Q: The target is HicA, a bacterial protein, with this sequence: MNKRHHKTLSDVYARPVSGSIKWGDIEALFIALGAEVHEREGSRIAVLLKGQKKIFHRPHPRPTTDKGAVNSIRVWLDSLGIRP

The starting minibinder is: EVKKVYKEVKKYVKKYKGKKDIEVEIDEDDEDGFYYLNLINKKKGVRIVIDLQSEGISTLSISFDDGEDDGVEVLKNLDVKEMVKNLKELLKFI

Predicted starting complex, target first:
């Protein structure tokens, strides 16, 4: 993980919940953590990380991740032991 | 079951379609067992997200533009009646 990935991970855990995280940075973080990312129909992706699957609705056309998605990502990464 | 919960909560969320300043986004994927409902009041700056995963962690969250009262609940034992009850409490903010 480089400095940008570490910043993204910190931003996912920020309080209050950030509404400005770009989805591209979320995907880059997942890949840097060793995730497999698989395209699905529509705007969805399947992310496989540490033996767990999570389906995401990719934000479109906006580049930013909604706060609900950020909350679900934080909860998921925490359940996998991945913290800043 | 995730799909049963989804079908019930979808009824409550769909009632907000077409209301002023309200945005409703629904995405479903029966093949992957994924159901996503996003309910936004743009004027009040409040968002409710229901993220249902048949193979993983499901969540119910509420967030505010000012960030002061954000909340997230991990859904461990998906029960239709409990989920509807919890959703109705959050809908009071919409």
């Amino acid at each position: 993980m480089n400095k940008r990935h570490h910043k993204t991970l910190s931003d996912v855990y920020a309080r209050p919940v950030s509404g400005s995280i770009k989805w591209g940075d979320i995907e880059a973080l997942f890949i840097a953590l060793g995730a497999e990312v698989h395209e699905r129909e529509g705007s969805r992706i399947a992310v496989l990380l540490k033996g767990q699957k999570k389906i995401f609705h990719r934000p479109h056309p906006r580049p930013t991740t909604d706060k609900g998605a950020v909350n679900s990502i934080r909860v998921w990464l925490d359940s996998l032991g991945i913290r800043p | 079951e995730v799909k049963k919960v989804y079908k019930e909560v979808k009824k409550y969320v769909k009632k907000y379609k077409g209301k002023k300043d309200i945005e409703v986004e629904i995405d479903e994927d029966d093949e992957d067992g994924f159901y996503y409902l996003n309910l936004i009041n743009k004027k009040k700056g409040v968002r409710i997200v229901i993220d249902l995963q048949s193979e993983g962690i499901s969540t119910l969250s509420i967030s505010f533009d000012d960030g002061e009262d954000d909340g997230v609940e991990v859904l461990k034992n998906l029960d239709v009646k409990e989920m509807v009850k919890n959703l109705k409490e959050l809908l009071k903010f919409i």

A: All structures and binding outcomes here are computed predictions, not laboratory measurements.

Q: The first mutant is Y36K+D70G. Binder Tyr36, on strand 2, lies against target His57 and hydrogen-bonds to target Asp66, while binder Asp70, in a loop, touches target Val17. What is the net effect on binding?

A: A net loss is predicted. Neither new residue keeps a steady contact, and binder Glu25 also leaves target His57. Removing the tyrosine's ring and hydroxyl probably matters, though the glycine may contribute.

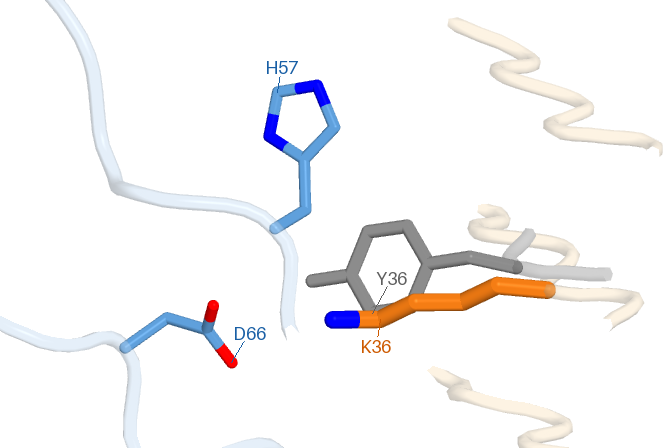
Y36K beside target His57 and Asp66, with the old side chain gray, the new one orange and target residues blue. The close-ups each come from a single predicted structure, whose polar contacts are dashed; the discussion ignores those that don't recur across predictions.

Q: E55P+D70R changes two binder loop residues: Glu55, salt-bridged to target Lys53, and Asp70, against target Val17. Does it outperform the running best, still the starting design?

A: No, they are predicted to perform alike. Both positions disengage, but binder Ile57 settles against target Lys54 and Trp76, and binder Asp69 reaches Val17, perhaps compensating.

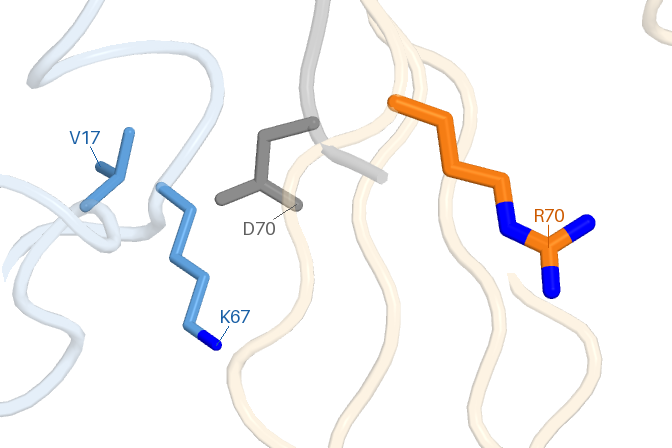
D70R with target Val17 and Lys67.

Q: Binder Glu25, on strand 1, hydrogen-bonds to target His57, and binder Phe34, on strand 2, rests on target Arg44, Ile55 and His57. Is E25K+F34Y expected to increase affinity?

A: Yes, an increase is expected, and this becomes the running best. Lys25 has no steady partner, while Tyr34 stays on Arg44 and Ile55. Binder Tyr36 and Asp70 gain hydrogen bonds to the target backbone at Ala69 and Val17. Better seating may explain it, but neither swap can be credited alone.

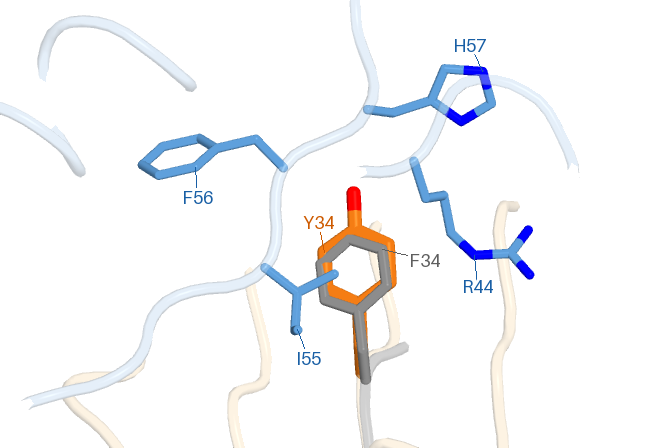
F34Y with target Arg44, Ile55, Phe56 and His57.

Q: Binder loop residue Asp32 forms salt bridges with target Arg40 and Lys53 and touches Ile55; binder Lys42 has no steady contact. What does D32K+K42Q do to binding overall?

A: It brings a predicted loss, and the binder shifts. Lys32 pairs with target Glu41 but sits close to target Arg44, which loses its salt bridge to binder Asp29. Gln42 stays free. A positive charge probably suits this basic patch poorly.

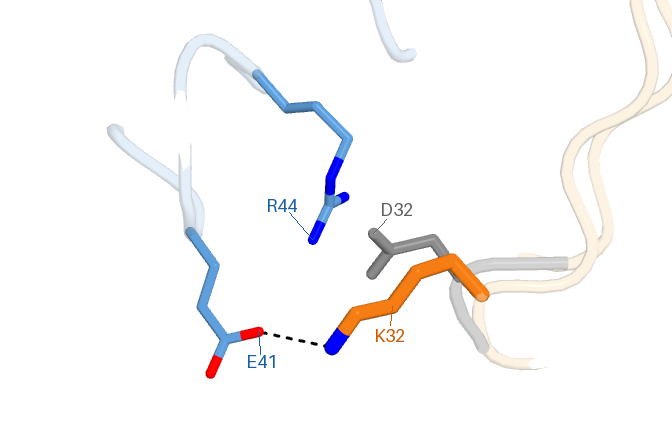
D32K with target Glu41 and Arg44, the old binder overlaid on the new pose.

Q: On binder strand 3, Arg47 leans on target Asp66, and Val49 on target Gly68. Does R47A+V49L beat the running best?

A: No, it underperforms in the prediction. Leu49 still meets Gly68, but Ala47 reaches nothing, and binder Tyr36 loses its hydrogen bonds to target Asp66 and Ala69. Either the missing arginine or the bulkier leucine could unsettle this region.

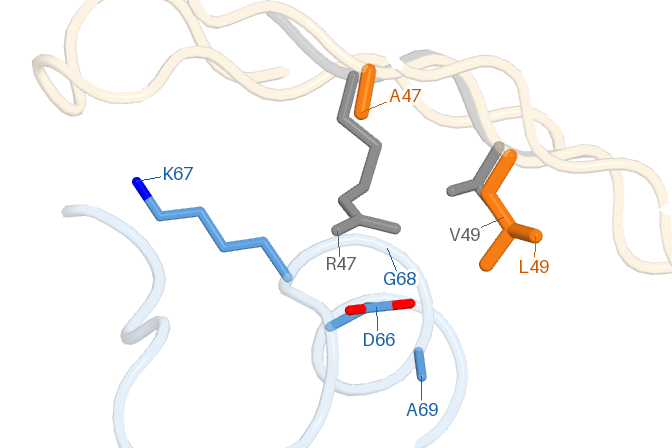
R47A+V49L with target Asp66, Lys67, Gly68 and Ala69.

Q: Binder Gln53, on strand 3, touches target Ile55 and hydrogen-bonds to its backbone. Binder loop residue Gly67 grazes target Pro16. Should Q53H+G67S raise affinity?

A: No, a large decrease is expected. The binder has no reliable placement, so new contacts cannot be read. A rigid ring may fail to reproduce glutamine's hydrogen bond, or the loop may need glycine's flexibility.

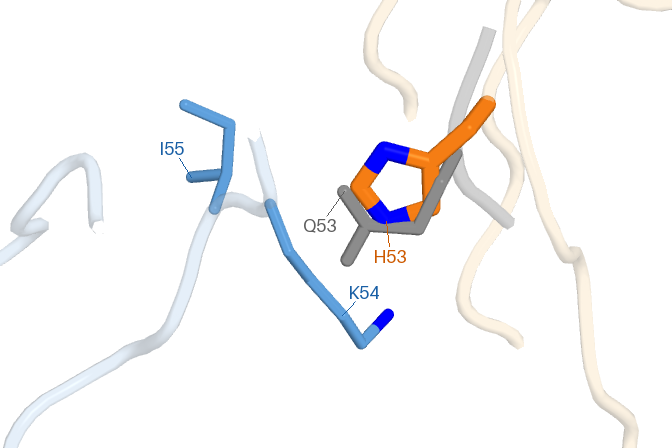
Q53H with target Lys54 and Ile55.

Q: D32N+K42M revisits binder Asp32, paired with target Arg40 and Lys53, and the unengaged binder Lys42. What is the net effect?

A: None is predicted. Asn32 gives up the salt bridges but stays against target Ile55, and Met42 makes no lasting contact. This suggests the earlier lysine mutant suffered more from added positive charge than from lost salt bridges.

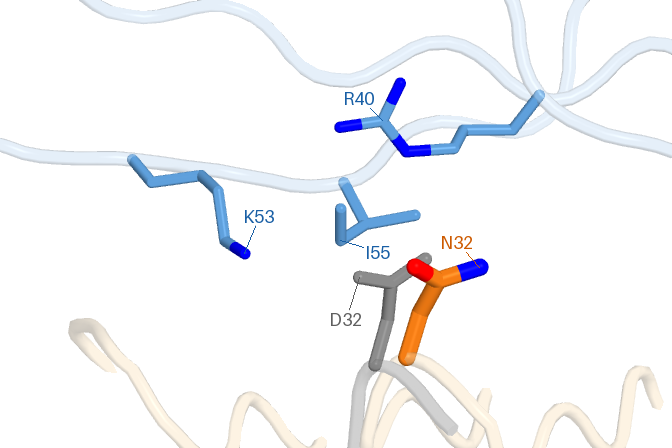
D32N with target Arg40, Lys53 and Ile55.

Q: Binder Tyr34 covers target Arg44 and Ile55, and binder Val49 sits on target Gly68. Does Y34E+V49D outperform the running best?

A: No, it is predicted to underperform badly, with no dependable binding arrangement. Both swaps put charge where uncharged side chains met the target, and burying carboxylates is probably costly, even on a basic protein.

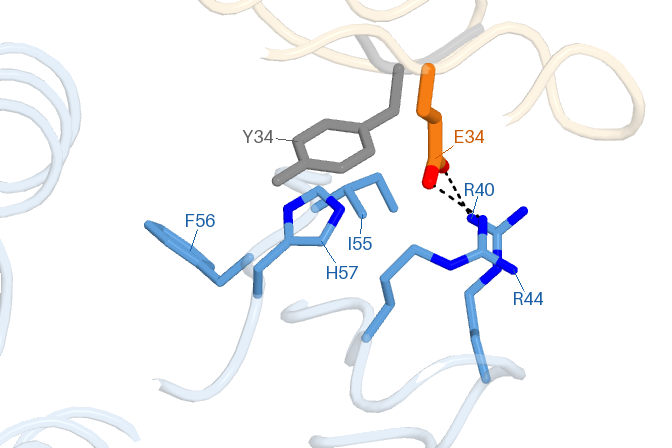
Y34E with target Arg40, Arg44, Ile55, Phe56 and His57.

Q: Binder loop residue Ile57 hydrogen-bonds through its backbone to target Lys54, and binder Ser63, on strand 4, touches target Lys67. Is I57L+S63L expected to increase affinity?

A: Yes, an increase is expected, making this the running best. Leu57 keeps the backbone bond and nestles against target Val75 and Trp76, while Leu63 meets target Val17 and Asn71. Binder Asn38 also gains a hydrogen bond to target Asp66. Added hydrophobic burial is the likely reason, though each leucine's share is unknown.

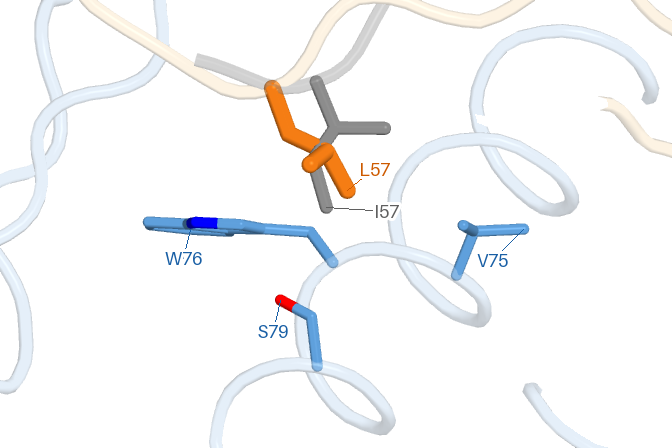
I57L with target Val75, Trp76 and Ser79.

Q: Binder Gln53 now touches target Lys54 as well as bonding to the Ile55 backbone, and binder Gly67 skims target Arg15 and Pro16. What is the net effect of Q53V+G67E?

A: A large predicted loss. Val53 only brushes Lys54, Glu67 only brushes Pro16, and several binder contacts with target Arg44 disappear. Valine's side chain cannot hydrogen-bond, a plausible cause, although the glycine has again changed too.

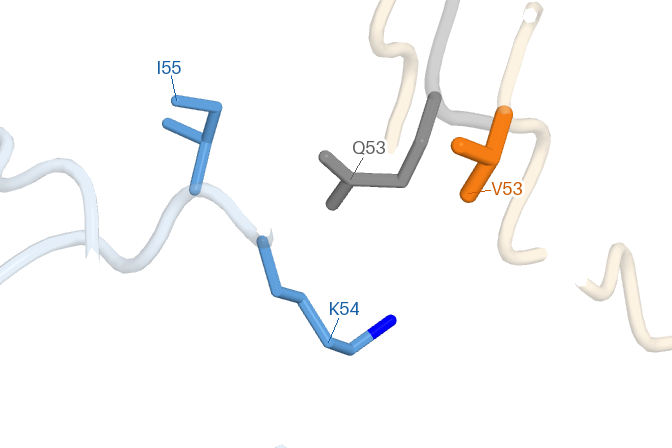
Q53V with target Lys54 and Ile55.

Q: Binder Lys25 has no steady partner, and the binder's own Asp66, in a loop, is just within reach of target Pro16. Does K25R+D66Y do better than the running best?

A: No, their predicted binding is similar. Arg25 forms a salt bridge with target Asp66, and Tyr66 makes no stable contact. An exposed ion pair may gain little over contact with water.

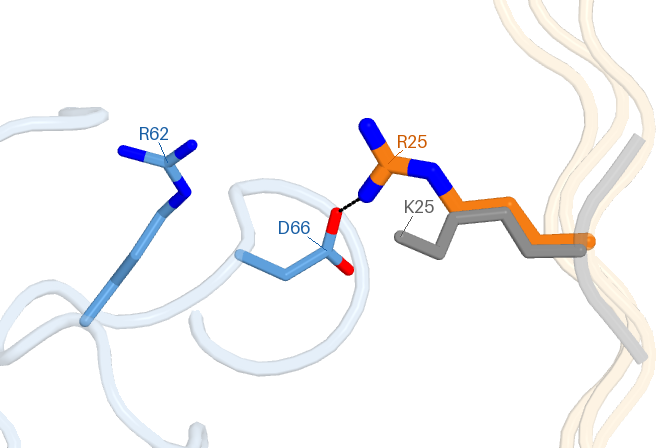
K25R with target Arg62 and Asp66.

Q: On binder strand 4, Thr59 rests on target Val75, and Leu63 on target Val17 and Asn71. Should T59H+L63S strengthen binding?

A: No, a large decrease is expected. His59 presses on target Ser72 and Val75. Ser63 hydrogen-bonds to Asn71 but leaves Val17, and binder Ser61 loses its bond to Asn71. Lost hydrophobic cover and crowding against the target helix may both contribute.

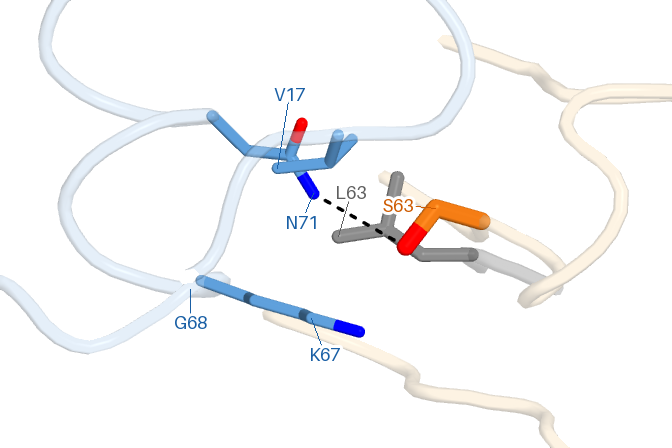
L63S with target Val17, Lys67, Gly68 and Asn71.

Q: Binder Asn38, on strand 2, hydrogen-bonds to target Asp66. Binder Asp51, on strand 3, pairs with target Lys54 and hydrogen-bonds to Ser72. How does N38A+D51E change binding overall?

A: It gives a large predicted loss. Ala38 loses contact, and Glu51 keeps the salt bridge but not the Ser72 bond. Binder Tyr36 also releases the target Ala69 backbone. This polar network seems to need precise side-chain reach as well as charge.

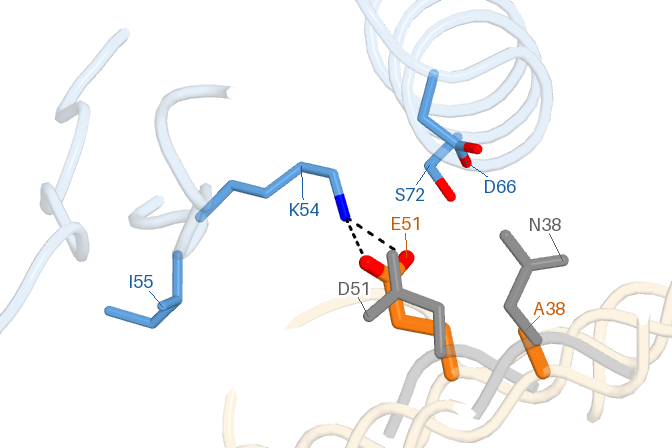
N38A+D51E with target Lys54, Ile55, Asp66 and Ser72.

Q: Binder Leu57 bonds to target Lys54 through its backbone and touches Val75 and Trp76. Binder Val72, on strand 5, also meets Val75. Does L57W+V72A outperform the running best?

A: No, it falls far short in the prediction. Trp57 lies against target Gln52, Ser79 and Leu80 instead, losing the backbone bond, while Ala72 scarcely reaches target Arg74 and Val75. Tryptophan seems too large for leucine's niche, and alanine too small to cover Val75.

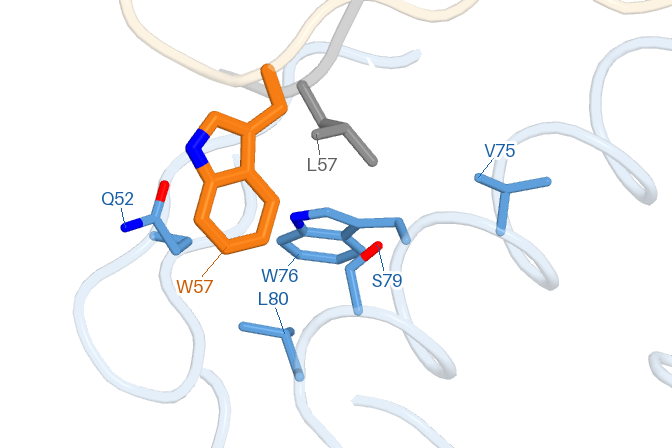
L57W with target Gln52, Val75, Trp76, Ser79 and Leu80.

Q: Binder Asp27, on strand 1, pairs with target Arg44 and hydrogen-bonds to His57; binder Thr59 touches target Val75. Is D27W+T59H expected to increase affinity?

A: No, a decrease is expected. Trp27 lies on Arg44 and His57 without those polar bonds. His59 keeps Val75 and hydrogen-bonds to target Ser72, but binder Leu57 leaves Val75 and Trp76. The added bulk may disturb the fit at either site.

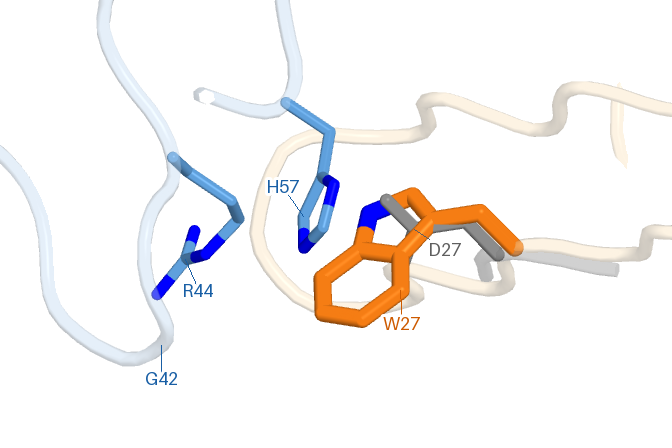
D27W with target Gly42, Arg44 and His57.

Q: Binder Val49 sits on target Gly68, and binder Asp51 links target Lys54 and Ser72. What is the net effect of V49I+D51S?

A: A large predicted loss, with no trustworthy placement of the binder. Serine cannot form the salt bridge, and isoleucine may crowd Gly68; their effects cannot be separated.

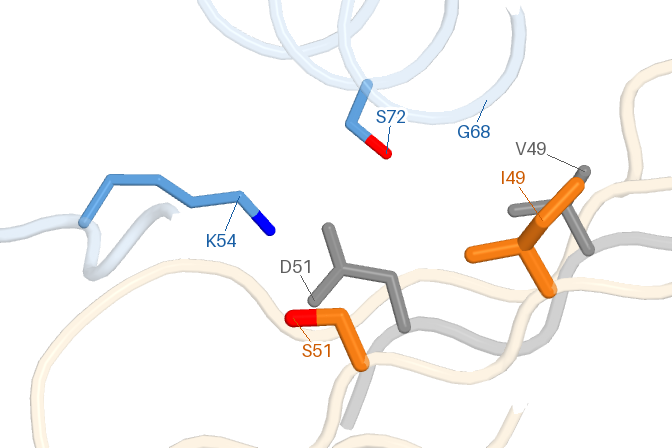
V49I+D51S with target Lys54, Gly68 and Ser72.

Q: Binder Gln53 touches target Lys54 and bonds to the Ile55 backbone, while binder Glu55 pairs with target Lys53. Does Q53D+E55D outperform the running best?

A: No, they are modelled as about equal. Asp53 preserves the backbone bond and adds a salt bridge to Lys54, and Asp55 still pairs with Lys53. Elsewhere, binder Arg47 loses its salt bridge to target Asp66. Keeping the hydrogen bond may be why aspartate is tolerated at binder position 53.

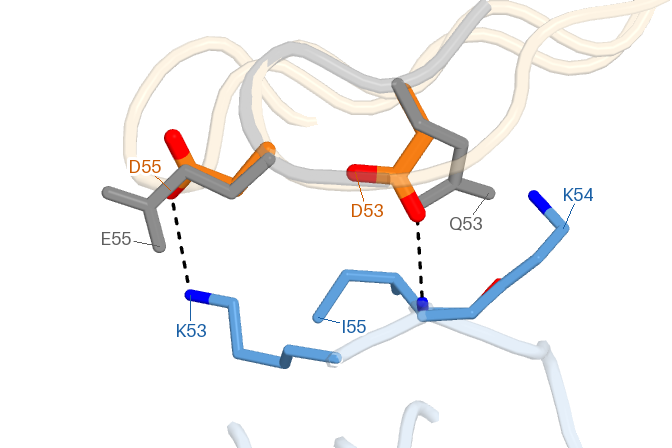
Q53D+E55D with target Lys53, Lys54 and Ile55.

Q: Binder Tyr34 lies on target Arg44 and Ile55, and binder Gln53 bonds to that isoleucine's backbone. Should Y34L+Q53Y raise affinity?

A: No, a large decrease is expected. Leu34 touches only Ile55, Tyr53 only target Lys54, and binder Asp27 loses its salt bridge to Arg44. The missing aromatic face and backbone bond are both plausible causes.

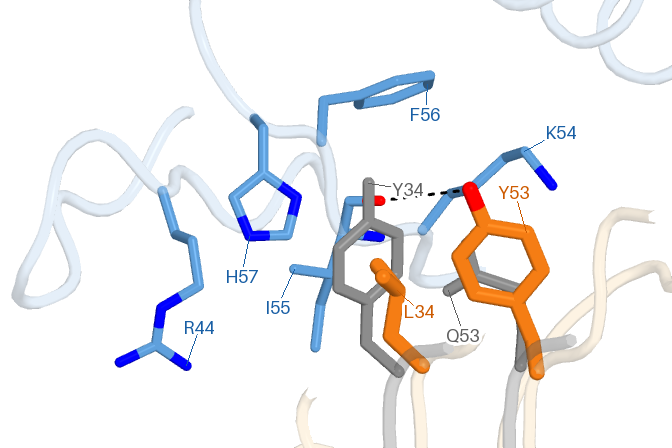
Y34L+Q53Y with target Arg44, Lys54, Ile55, Phe56 and His57.

Q: Which design comes out best overall?

A: The one carrying E25K+F34Y+I57L+S63L, predicted with a confident interface and far better binding than the start: EVKKVYKEVKKYVKKYKGKKDIEVKIDEDDEDGYYYLNLINKKKGVRIVIDLQSEGLSTLSILFDDGEDDGVEVLKNLDVKEMVKNLKELLKFI

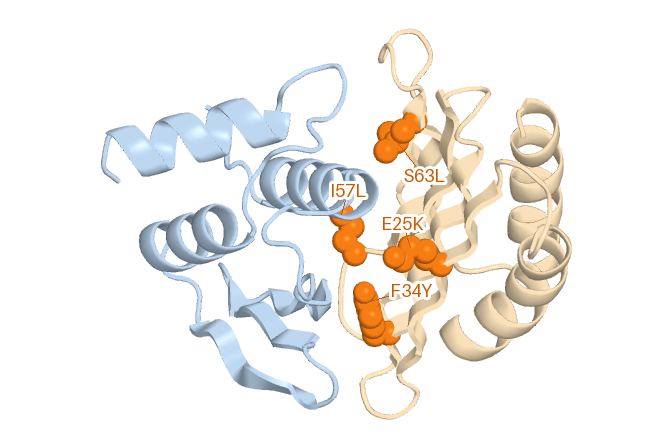
The final complex, with the target pale blue, the binder pale orange and side chains that differ from the start as orange spheres.

Q: What does HicA want from a binder?

A: The swaps came in pairs, so individual roles are inferred. The predictions favor binder leucines at 57, against target Val75 and Trp76, and at 63, against target Val17 and Asn71. Compact binder residues Val49, Thr59 and Val72 suit the target helix at Gly68 and Val75, and an aromatic ring at binder position 34 suits target Arg44 and Ile55.

They also favor well-placed polar groups: binder Asp51 between target Lys54 and Ser72, binder glutamine or aspartate at 53 for the target Ile55 backbone, binder Asp27 facing target Arg44 and His57, and binder Tyr36, Asn38 and Arg47 around target Asp66.

They disfavor positive charge at binder position 32, acids replacing Tyr34 and Val49 together, extra bulk at 57 or 59, and losing the hydrogen bond at 53. Extra salt bridges at the edge bring no clear predicted gain.